# Mutating a nanobody against HECTD4

The target is human probable E3 ubiquitin-protein ligase HECTD4: SGGDPTYAFNIRFTGEEVHGTSGSFRHFLWQVCKELQSSSLSLLLLCPSSAVNKNKGKYILTPSPITYGEEQLLHFLGQLLGIAIRADVPLPLDLLPSFWKTLVGEPLDPEQDLQEADILTYNYVKKFESINDETELEALCAEIASQHLATESPDSPNKPCCRFTYLTMTGEEVELCSRGRHILVAWENKDIYAAAIRSLRLRELQNVECVTAVRAGLGSIIPLQLLTMLSPLEMELRTCGLPYINLEFLKAHTMYQVGLMETDQHIEFFWGALEMFTQEELCKFIKFACNQERIPFTCPCKDGGPDTAHVPPYPMKIAPPDGTAGSPDSRYIRVETCMFMIKLPQYSSLEIMLEKLRCAIHYREDPLSG

The starting nanobody, numbered sequentially like the target: ELQLVESGGGLVQAGGSLTVSCAASGFTFSSYWMGWSRQAPGKERELVAGISTGGRTWYADTVKGRFTISRDNAKNTLYLQMNSLKPEDTAMYYCAKGHYDIFTGPDYWGQGTQVTVSG

Here is the predicted structure of the unmutated complex.
Amino acid sequence: SGGDPTYAFNIRFTGEEVHGTSGSFRHFLWQVCKELQSSSLSLLLLCPSSAVNKNKGKYILTPSPITYGEEQLLHFLGQLLGIAIRADVPLPLDLLPSFWKTLVGEPLDPEQDLQEADILTYNYVKKFESINDETELEALCAEIASQHLATESPDSPNKPCCRFTYLTMTGEEVELCSRGRHILVAWENKDIYAAAIRSLRLRELQNVECVTAVRAGLGSIIPLQLLTMLSPLEMELRTCGLPYINLEFLKAHTMYQVGLMETDQHIEFFWGALEMFTQEELCKFIKFACNQERIPFTCPCKDGGPDTAHVPPYPMKIAPPDGTAGSPDSRYIRVETCMFMIKLPQYSSLEIMLEKLRCAIHYREDPLSG
Amino acid sequence: ELQLVESGGGLVQAGGSLTVSCAASGFTFSSYWMGWSRQAPGKERELVAGISTGGRTWYADTVKGRFTISRDNAKNTLYLQMNSLKPEDTAMYYCAKGHYDIFTGPDYWGQGTQVTVSG
């Protein structure tokens, strides 16, 4: 049918028309990223540490054998990253630092990256590494065995025991070595056991096959030959922007249209109101203002020349509202999302500005009844 | 005024080593990625090595393992150490200043220094 091929083709063309892109295009990219992170496609997996509120909401590429269909989807993800760079439209993807490291070719840190991705496995491994007494090992193994829910009858002679097996990040039991299901963890091999689990997790995070597919998609949009010159952070910033809104940066790069000055009273109310916003509210404000959750970021150097020091690709602009009918306090904030332009009424107080901004970020078309 | 001045080229036997350098002035050297391009007779100019502001490097496959790019931000100087030289490395070597955006290629080149490798 014509839907899927036409869809992919249109995305590739819009990458070359980066400026003047409609808010519909930015909203479309936002929806795609939301779907990728909704786990309905199983392409991204919430990192295991998120289960204990570490790196909450951060994803990795699902570490599983790649199928042809999954290769195509990973290739598409790579194309999205390239489109983000060429269109200067940051993607709201929340990927763990280990992904960005592997994408640009930086080696994983066997302590830090494991701990960040899967703190429970990290702590488990550290317990085995720290044991200096065979009695402690026996107690630990007994504790681990008792945590398995046994459904066997009371007469069963079999007890769970620690063997050279472990669960993958997707929950599949695998052998840590040849015939691992038949090898018991004992004093003489406990360190080998711990090392094997570390190796398993690090291979899952490295995820060579999946990253290769992503790089192939990225390479169809941008030249990859210089990718190793980027830090993981620089790559994340160019594709996804900052994961939080830096209000000082936003203010410093905001332009005021004809007749407006930063020192105007309602402009001071505007910034005062934003200073009271949580990060969640600021992200919603950016979404309202330009149909993306993040500010574009292209500043590659600390003290570059005048042209490099002031390079958001499209700055926020504040303009007077269209028309003059009625009291400013009765109007709603309007935006031109393709231009990141906010048509801001001259509200009479900080309280009214805050109320109107909060109303706007929730996409309400009717005023809230007091 | 922006200037890139290469030096250190010359004639060397195959298997030998040579270091070329590039003195930069007229811009904030530490703020830009830098690279080395080369152009052999009858061929197009090709980037063979690059180095970011933070010291991350890239090498073309034809020179990887044999060439080493480095920079000294205090001296505004770029270097290329070339080892195990081959006759195919014979070319004019140009210092290249990168754009602030690494995905936009070099935006300025020096006059070049000739490297000739005889077999």

All structures and binding outcomes here are computed predictions, not measurements.

## 1. I102K

Binder Ile102, in CDR3, rests against target Leu226, Met229 and Leu230. Is I102K predicted to be affinity-enhancing, affinity-reducing or neutral?

Strongly affinity-reducing in the model, so the starting design remains the current lead. The variant cannot be placed reliably, probably because this hydrophobic patch offers nothing to offset a buried charge.

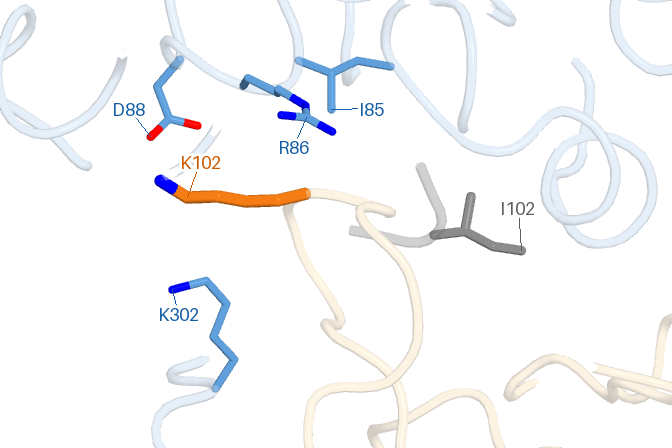
I102K near target Ile85, Arg86, Asp88 and Lys302, with the old binder overlaid on the new pose (old side chain gray, new orange, target blue). Throughout, dashed lines are the polar contacts of just the one model drawn; the text follows the consensus of the predictions, so the two can differ.

## 2. W58Y and K97R

In CDR2, binder Trp58 touches target Gln225, Leu226 and Met229 and hydrogen-bonds to the Gln225 backbone. CDR3's Lys97 makes no lasting contact. Is the W58Y/K97R variant expected to keep, gain or lose binding?

It is expected to gain, and becomes the current lead. The binder shifts, with Tyr58 against target Gln225 and Met229, the hydrogen bond gone and Arg97 unengaged. A smaller ring may seat better, but neither mutation is tested alone.

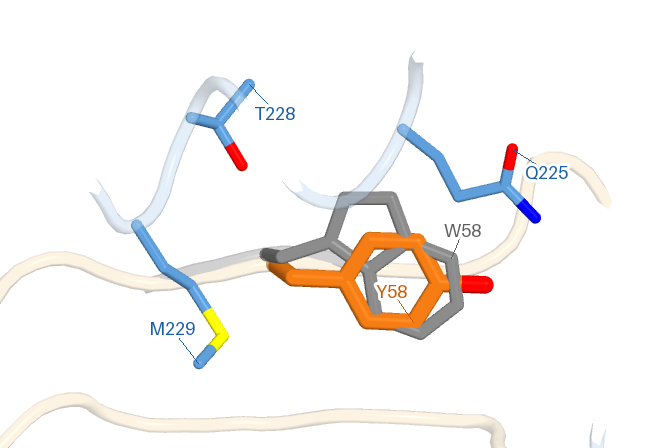
W58Y beside target Gln225, Thr228 and Met229, with the old binder overlaid on the new pose.

## 3. G50A, S52N and R97K

In CDR2, binder Gly50 grazes target Met229 and Ser52 leans on it; Arg97 has no partner. How do G50A, S52N and R97K change binding?

They erode predicted binding and are dropped. Ala50 and Asn52 both contact target Met229, and Asn52 hydrogen-bonds to its backbone. These added contacts do not explain the loss.

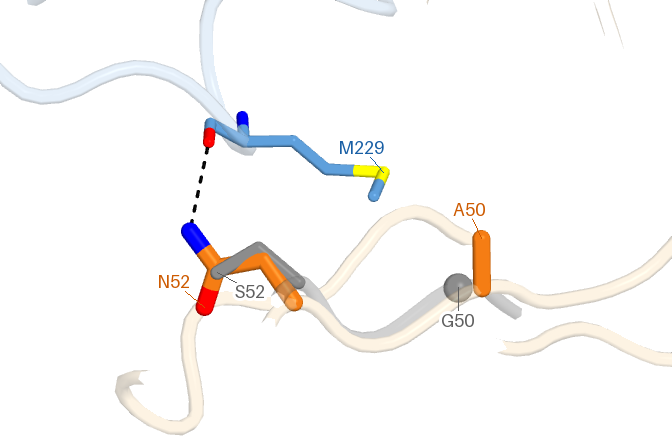
S52N and G50A around target Met229.

## 4. Y58N and G105T

Binder Tyr58 covers target Gln225 and Met229, while CDR3's Gly105 lacks a stable contact. Would the Y58N/G105T variant be preferred over the current lead?

No, the lead is predicted to bind far better and stays. No dependable binding geometry emerges. Losing the aromatic ring is the likely cause, although threonine could also distort CDR3.

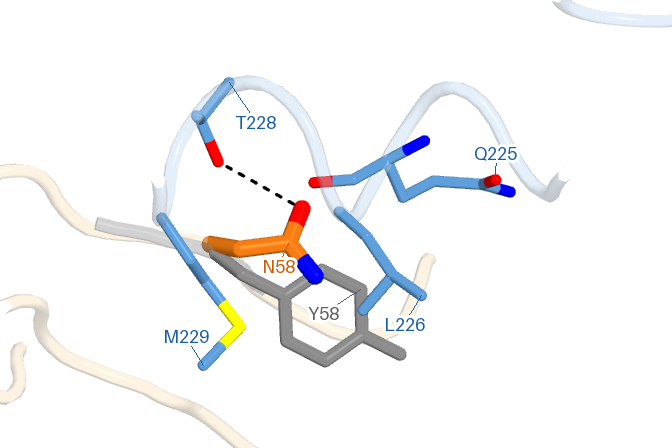
Y58N near target Gln225, Leu226 and Met229, with the old binder overlaid on the new pose.

## 5. R56K and H99R

Binder Arg56, in CDR2, forms a salt bridge with target Glu106 and lies along Met229, Leu230 and Ser231. CDR3's His99 is unengaged. Do R56K and H99R make the binder stickier?

No, it is modelled as less sticky, and neither is kept. Lys56 preserves those contacts. In a shifted pose, Arg99 reaches target Gly305 and hydrogen-bonds to Thr308, while CDR1 picks up target Cys301 and Asp303. The contacts leave the decline unexplained.

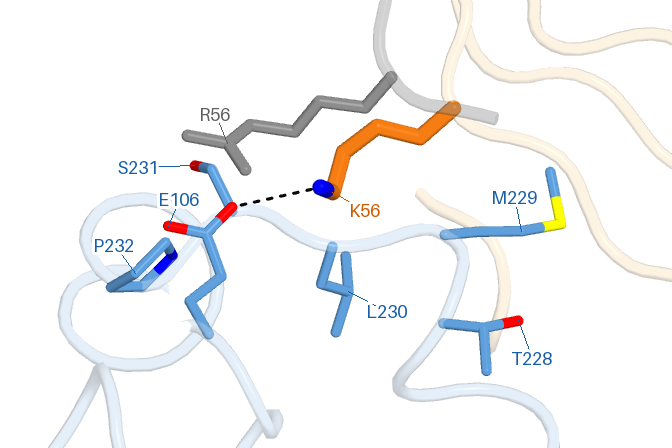
R56K with target Glu106 and the Thr228–Pro232 stretch.

## 6. T28D, G50A and R97K

Binder Thr28, in CDR1, and Arg97 have no regular partners, and Gly50 skims target Met229. Assuming the T28D/G50A/R97K variant were built, would it beat the current lead?

Probably not; they are predicted to be about even, so the lead stands. As the binder moves, Ala50 meets target Met229, CDR1 touches target Leu226 and Gly304, and Arg56 hydrogen-bonds to the backbone of target Thr228, all without evident benefit.

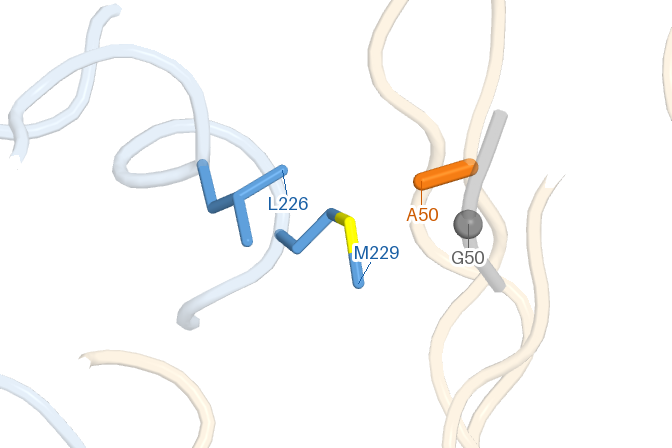
G50A beside target Leu226 and Met229.

## 7. S52T and R97K

Binder Ser52 touches target Met229, and Arg97 remains unengaged. Is S52T with R97K predicted to enhance affinity, reduce it or be neutral?

Predicted affinity falls slightly, and the lead is unchanged. Thr52 still touches target Met229, in an altered pose. Its extra methyl may crowd the site, but R97K could also contribute.

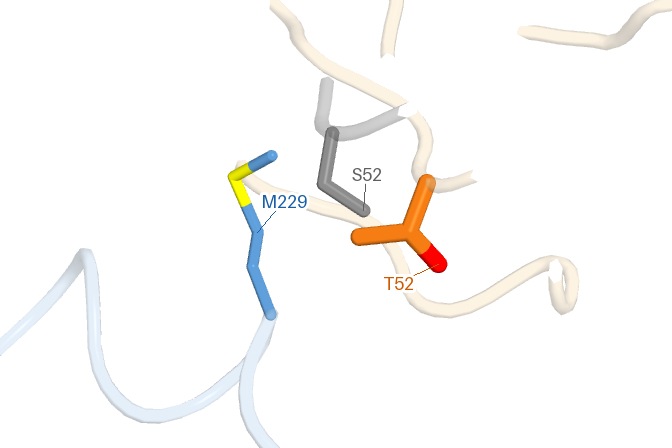
S52T next to target Met229.

## 8. G50A, R97K and H99N

Binder Gly50 only brushes target Met229; Arg97 and His99 hold no stable contacts. Should we expect G50A, R97K and H99N to keep, gain or lose binding?

A slight gain is predicted, making this the current lead. The pose adjusts and Ala50 settles against target Met229, while Lys97 and Asn99 stay unengaged. Steps 3 and 6 also contain G50A and R97K, so the third mutation appears to tip the balance, with H99N most favorable and S52N least. Contacts do not reveal why.

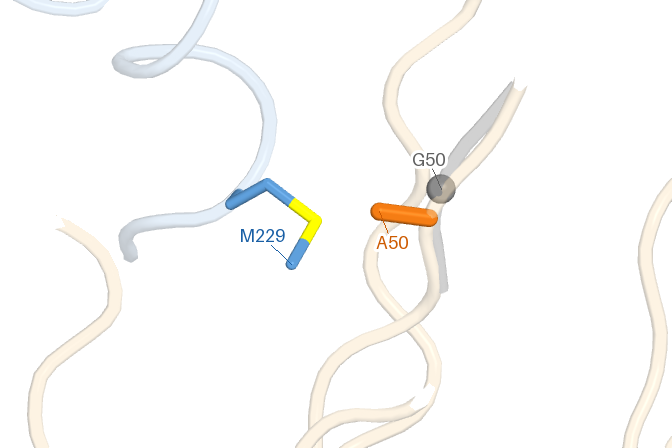
G50A against target Met229.

## 9. S31R

Binder Ser31, in CDR1, has no consistent partner. How, does S31R change binding?

It slightly erodes modelled binding and is set aside. The binder shifts, and Arg31 just grazes target Asp307 and Ala309. Without a salt bridge, the long side chain probably earns little.

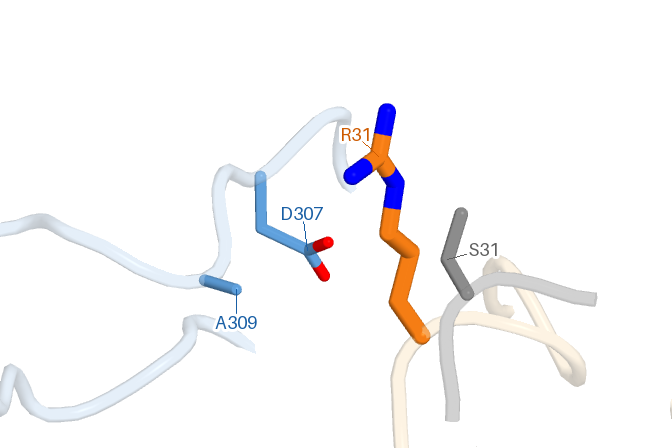
S31R near target Asp307 and Ala309.

## 10. S30K and F103W

In CDR3, binder Phe103 nestles among target Ile85, Ile222, Leu226 and Leu230. CDR1's Ser30 is unengaged. Would S30K with F103W be preferred over the current lead?

No, the lead has better predicted binding and is retained. Lys30 finds no partner, while Trp103 additionally reaches target Pro223 and Leu227. The binder repositions and gains other contacts, but Asp101 loses its salt bridge to target Arg238, and Ile102 leaves target Met229. The indole may be too bulky.

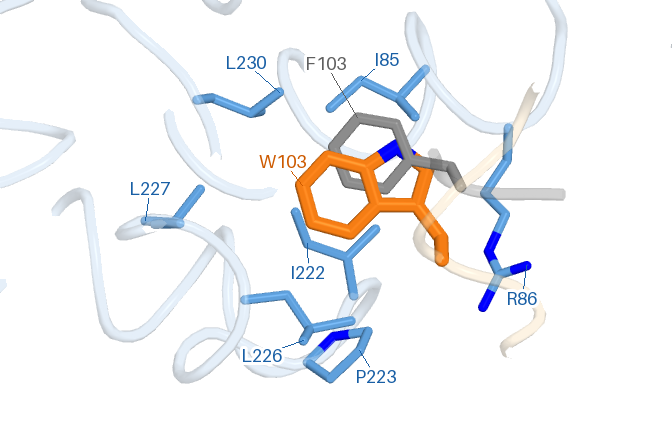
F103W among target Ile85, Ile222, Pro223, Leu226, Leu227 and Leu230.

## 11. S30K, Y32N, G54R and N99T

Binder Ser30 and Tyr32 (CDR1), Gly54 (CDR2) and Asn99 (CDR3) all lack persistent contacts. Do S30K, Y32N, G54R and N99T make the binder stickier?

Yes, slightly stickier by prediction, and all four enter the current lead. The pose changes, but among the new residues only Arg54 reaches the target, brushing its Glu234. Charge attraction might help, though no single mutation can be credited.

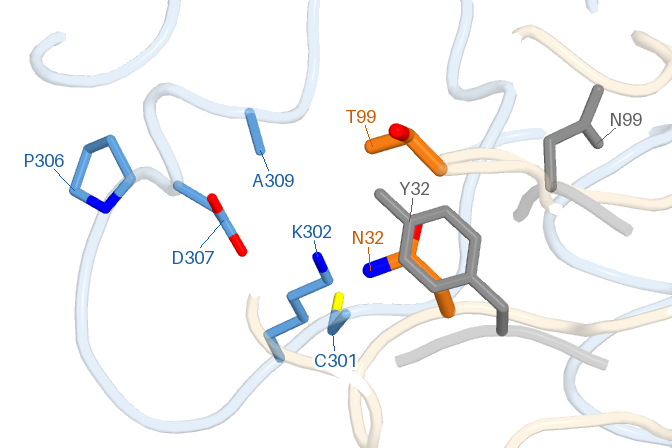
Y32N and N99T near target Cys301, Lys302, Pro306, Asp307 and Ala309.

## 12. K30D, S31D and N32Y

Binder Lys30, Ser31 and Asn32 have no firm hold on the target. If built, would the K30D/S31D/N32Y variant beat the current lead?

Probably not; computed binding is about equal, and the lead stays. Despite a change of pose, none of the replacements engages, suggesting that this part of CDR1 tolerates either charge.

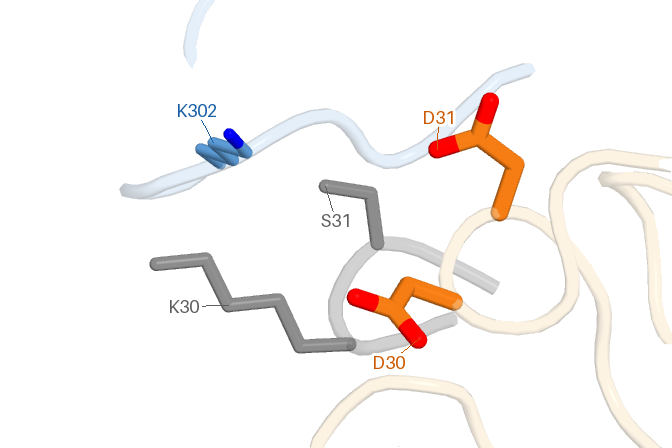
K30D and S31D with target Lys302.

## 13. A50M and T57N

In CDR2, binder Ala50 touches target Met229, and Thr57 hydrogen-bonds through its backbone to target Thr228. Is the A50M/T57N variant affinity-enhancing, affinity-reducing or neutral?

Roughly neutral in the model, so it is not adopted. Met50 adds target Leu226, and Asn57 keeps the backbone bond. The shifted binder gains hydrogen bonds from Ser31, but Trp33 loses target Met229 and Ile102 loses target Leu226. The gains and losses may cancel.

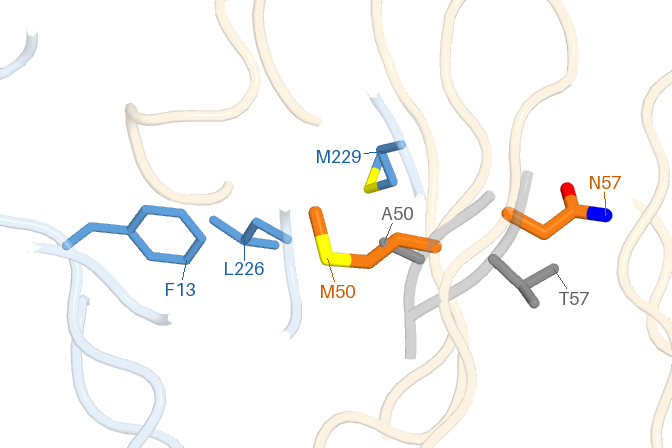
A50M and T57N with target Phe13, Leu226 and Met229.

## 14. F103W

Binder Phe103 now contacts target Ile85, Ile222, Leu226, Leu230 and Arg238. Is F103W alone expected to keep, gain or lose binding?

It is expected to lose binding, so phenylalanine stays. Trp103 gains target Pro223 and Leu227 but gives up Arg238, and CDR1 moves onto target Asp303. As in step 10, the larger ring seems to force a less favorable seating, and here no other mutation is involved.

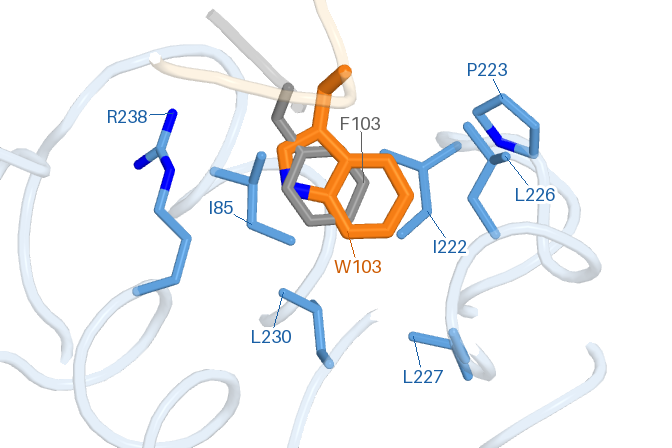
F103W amid target Ile85, Ile222, Pro223, Leu226, Leu227, Leu230 and Arg238.

## What the predictions favor

The best design comes from step 11 and carries S30K, Y32N, G50A, G54R, W58Y and H99T. It is predicted to bind far better than the start, with moderate confidence in the modelled interface.

Its sequence is: ELQLVESGGGLVQAGGSLTVSCAASGFTFKSNWMGWSRQAPGKERELVAAISTRGRTYYADTVKGRFTISRDNAKNTLYLQMNSLKPEDTAMYYCAKGTYDIFTGPDYWGQGTQVTVSG

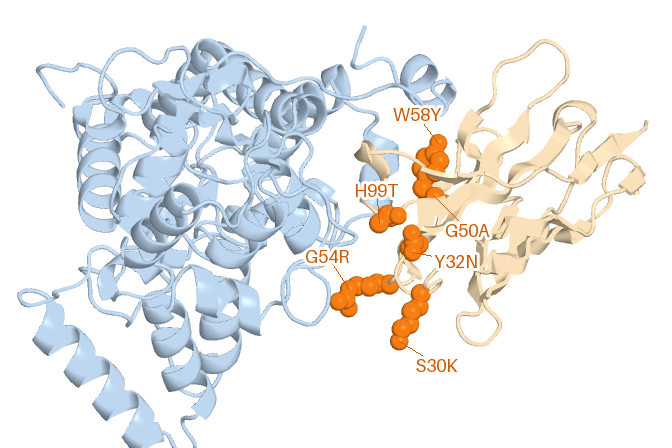
The final complex, with the target pale blue, the binder pale orange and side chains that differ from the start as orange spheres.

The predictions favor covering the target's hydrophobic patch around Leu226, Met229 and Leu230. On the binder, that means aliphatic Ile102, phenylalanine at 103 and an aromatic ring at 58, with Trp33 and Ala50 alongside. Serine is the safest choice at 52, while 50 appears to tolerate methionine.

Around this core, binder Arg56 and Asp101 pair with target Glu106 and Arg238, respectively. The backbone of binder Thr57 bonds to target Thr228, and binder Tyr100 meets target Cys299, Ala309 and His310. Binder positions 33, 100 and 101 are never varied, so their importance is inferred from contacts alone.

The predictions argue against lysine at binder position 102 and tryptophan at 103, and less certainly against asparagine at 52 or 58 and the R56K/H99R pair. They favor preserving the fit of the core over adding contacts at its edges.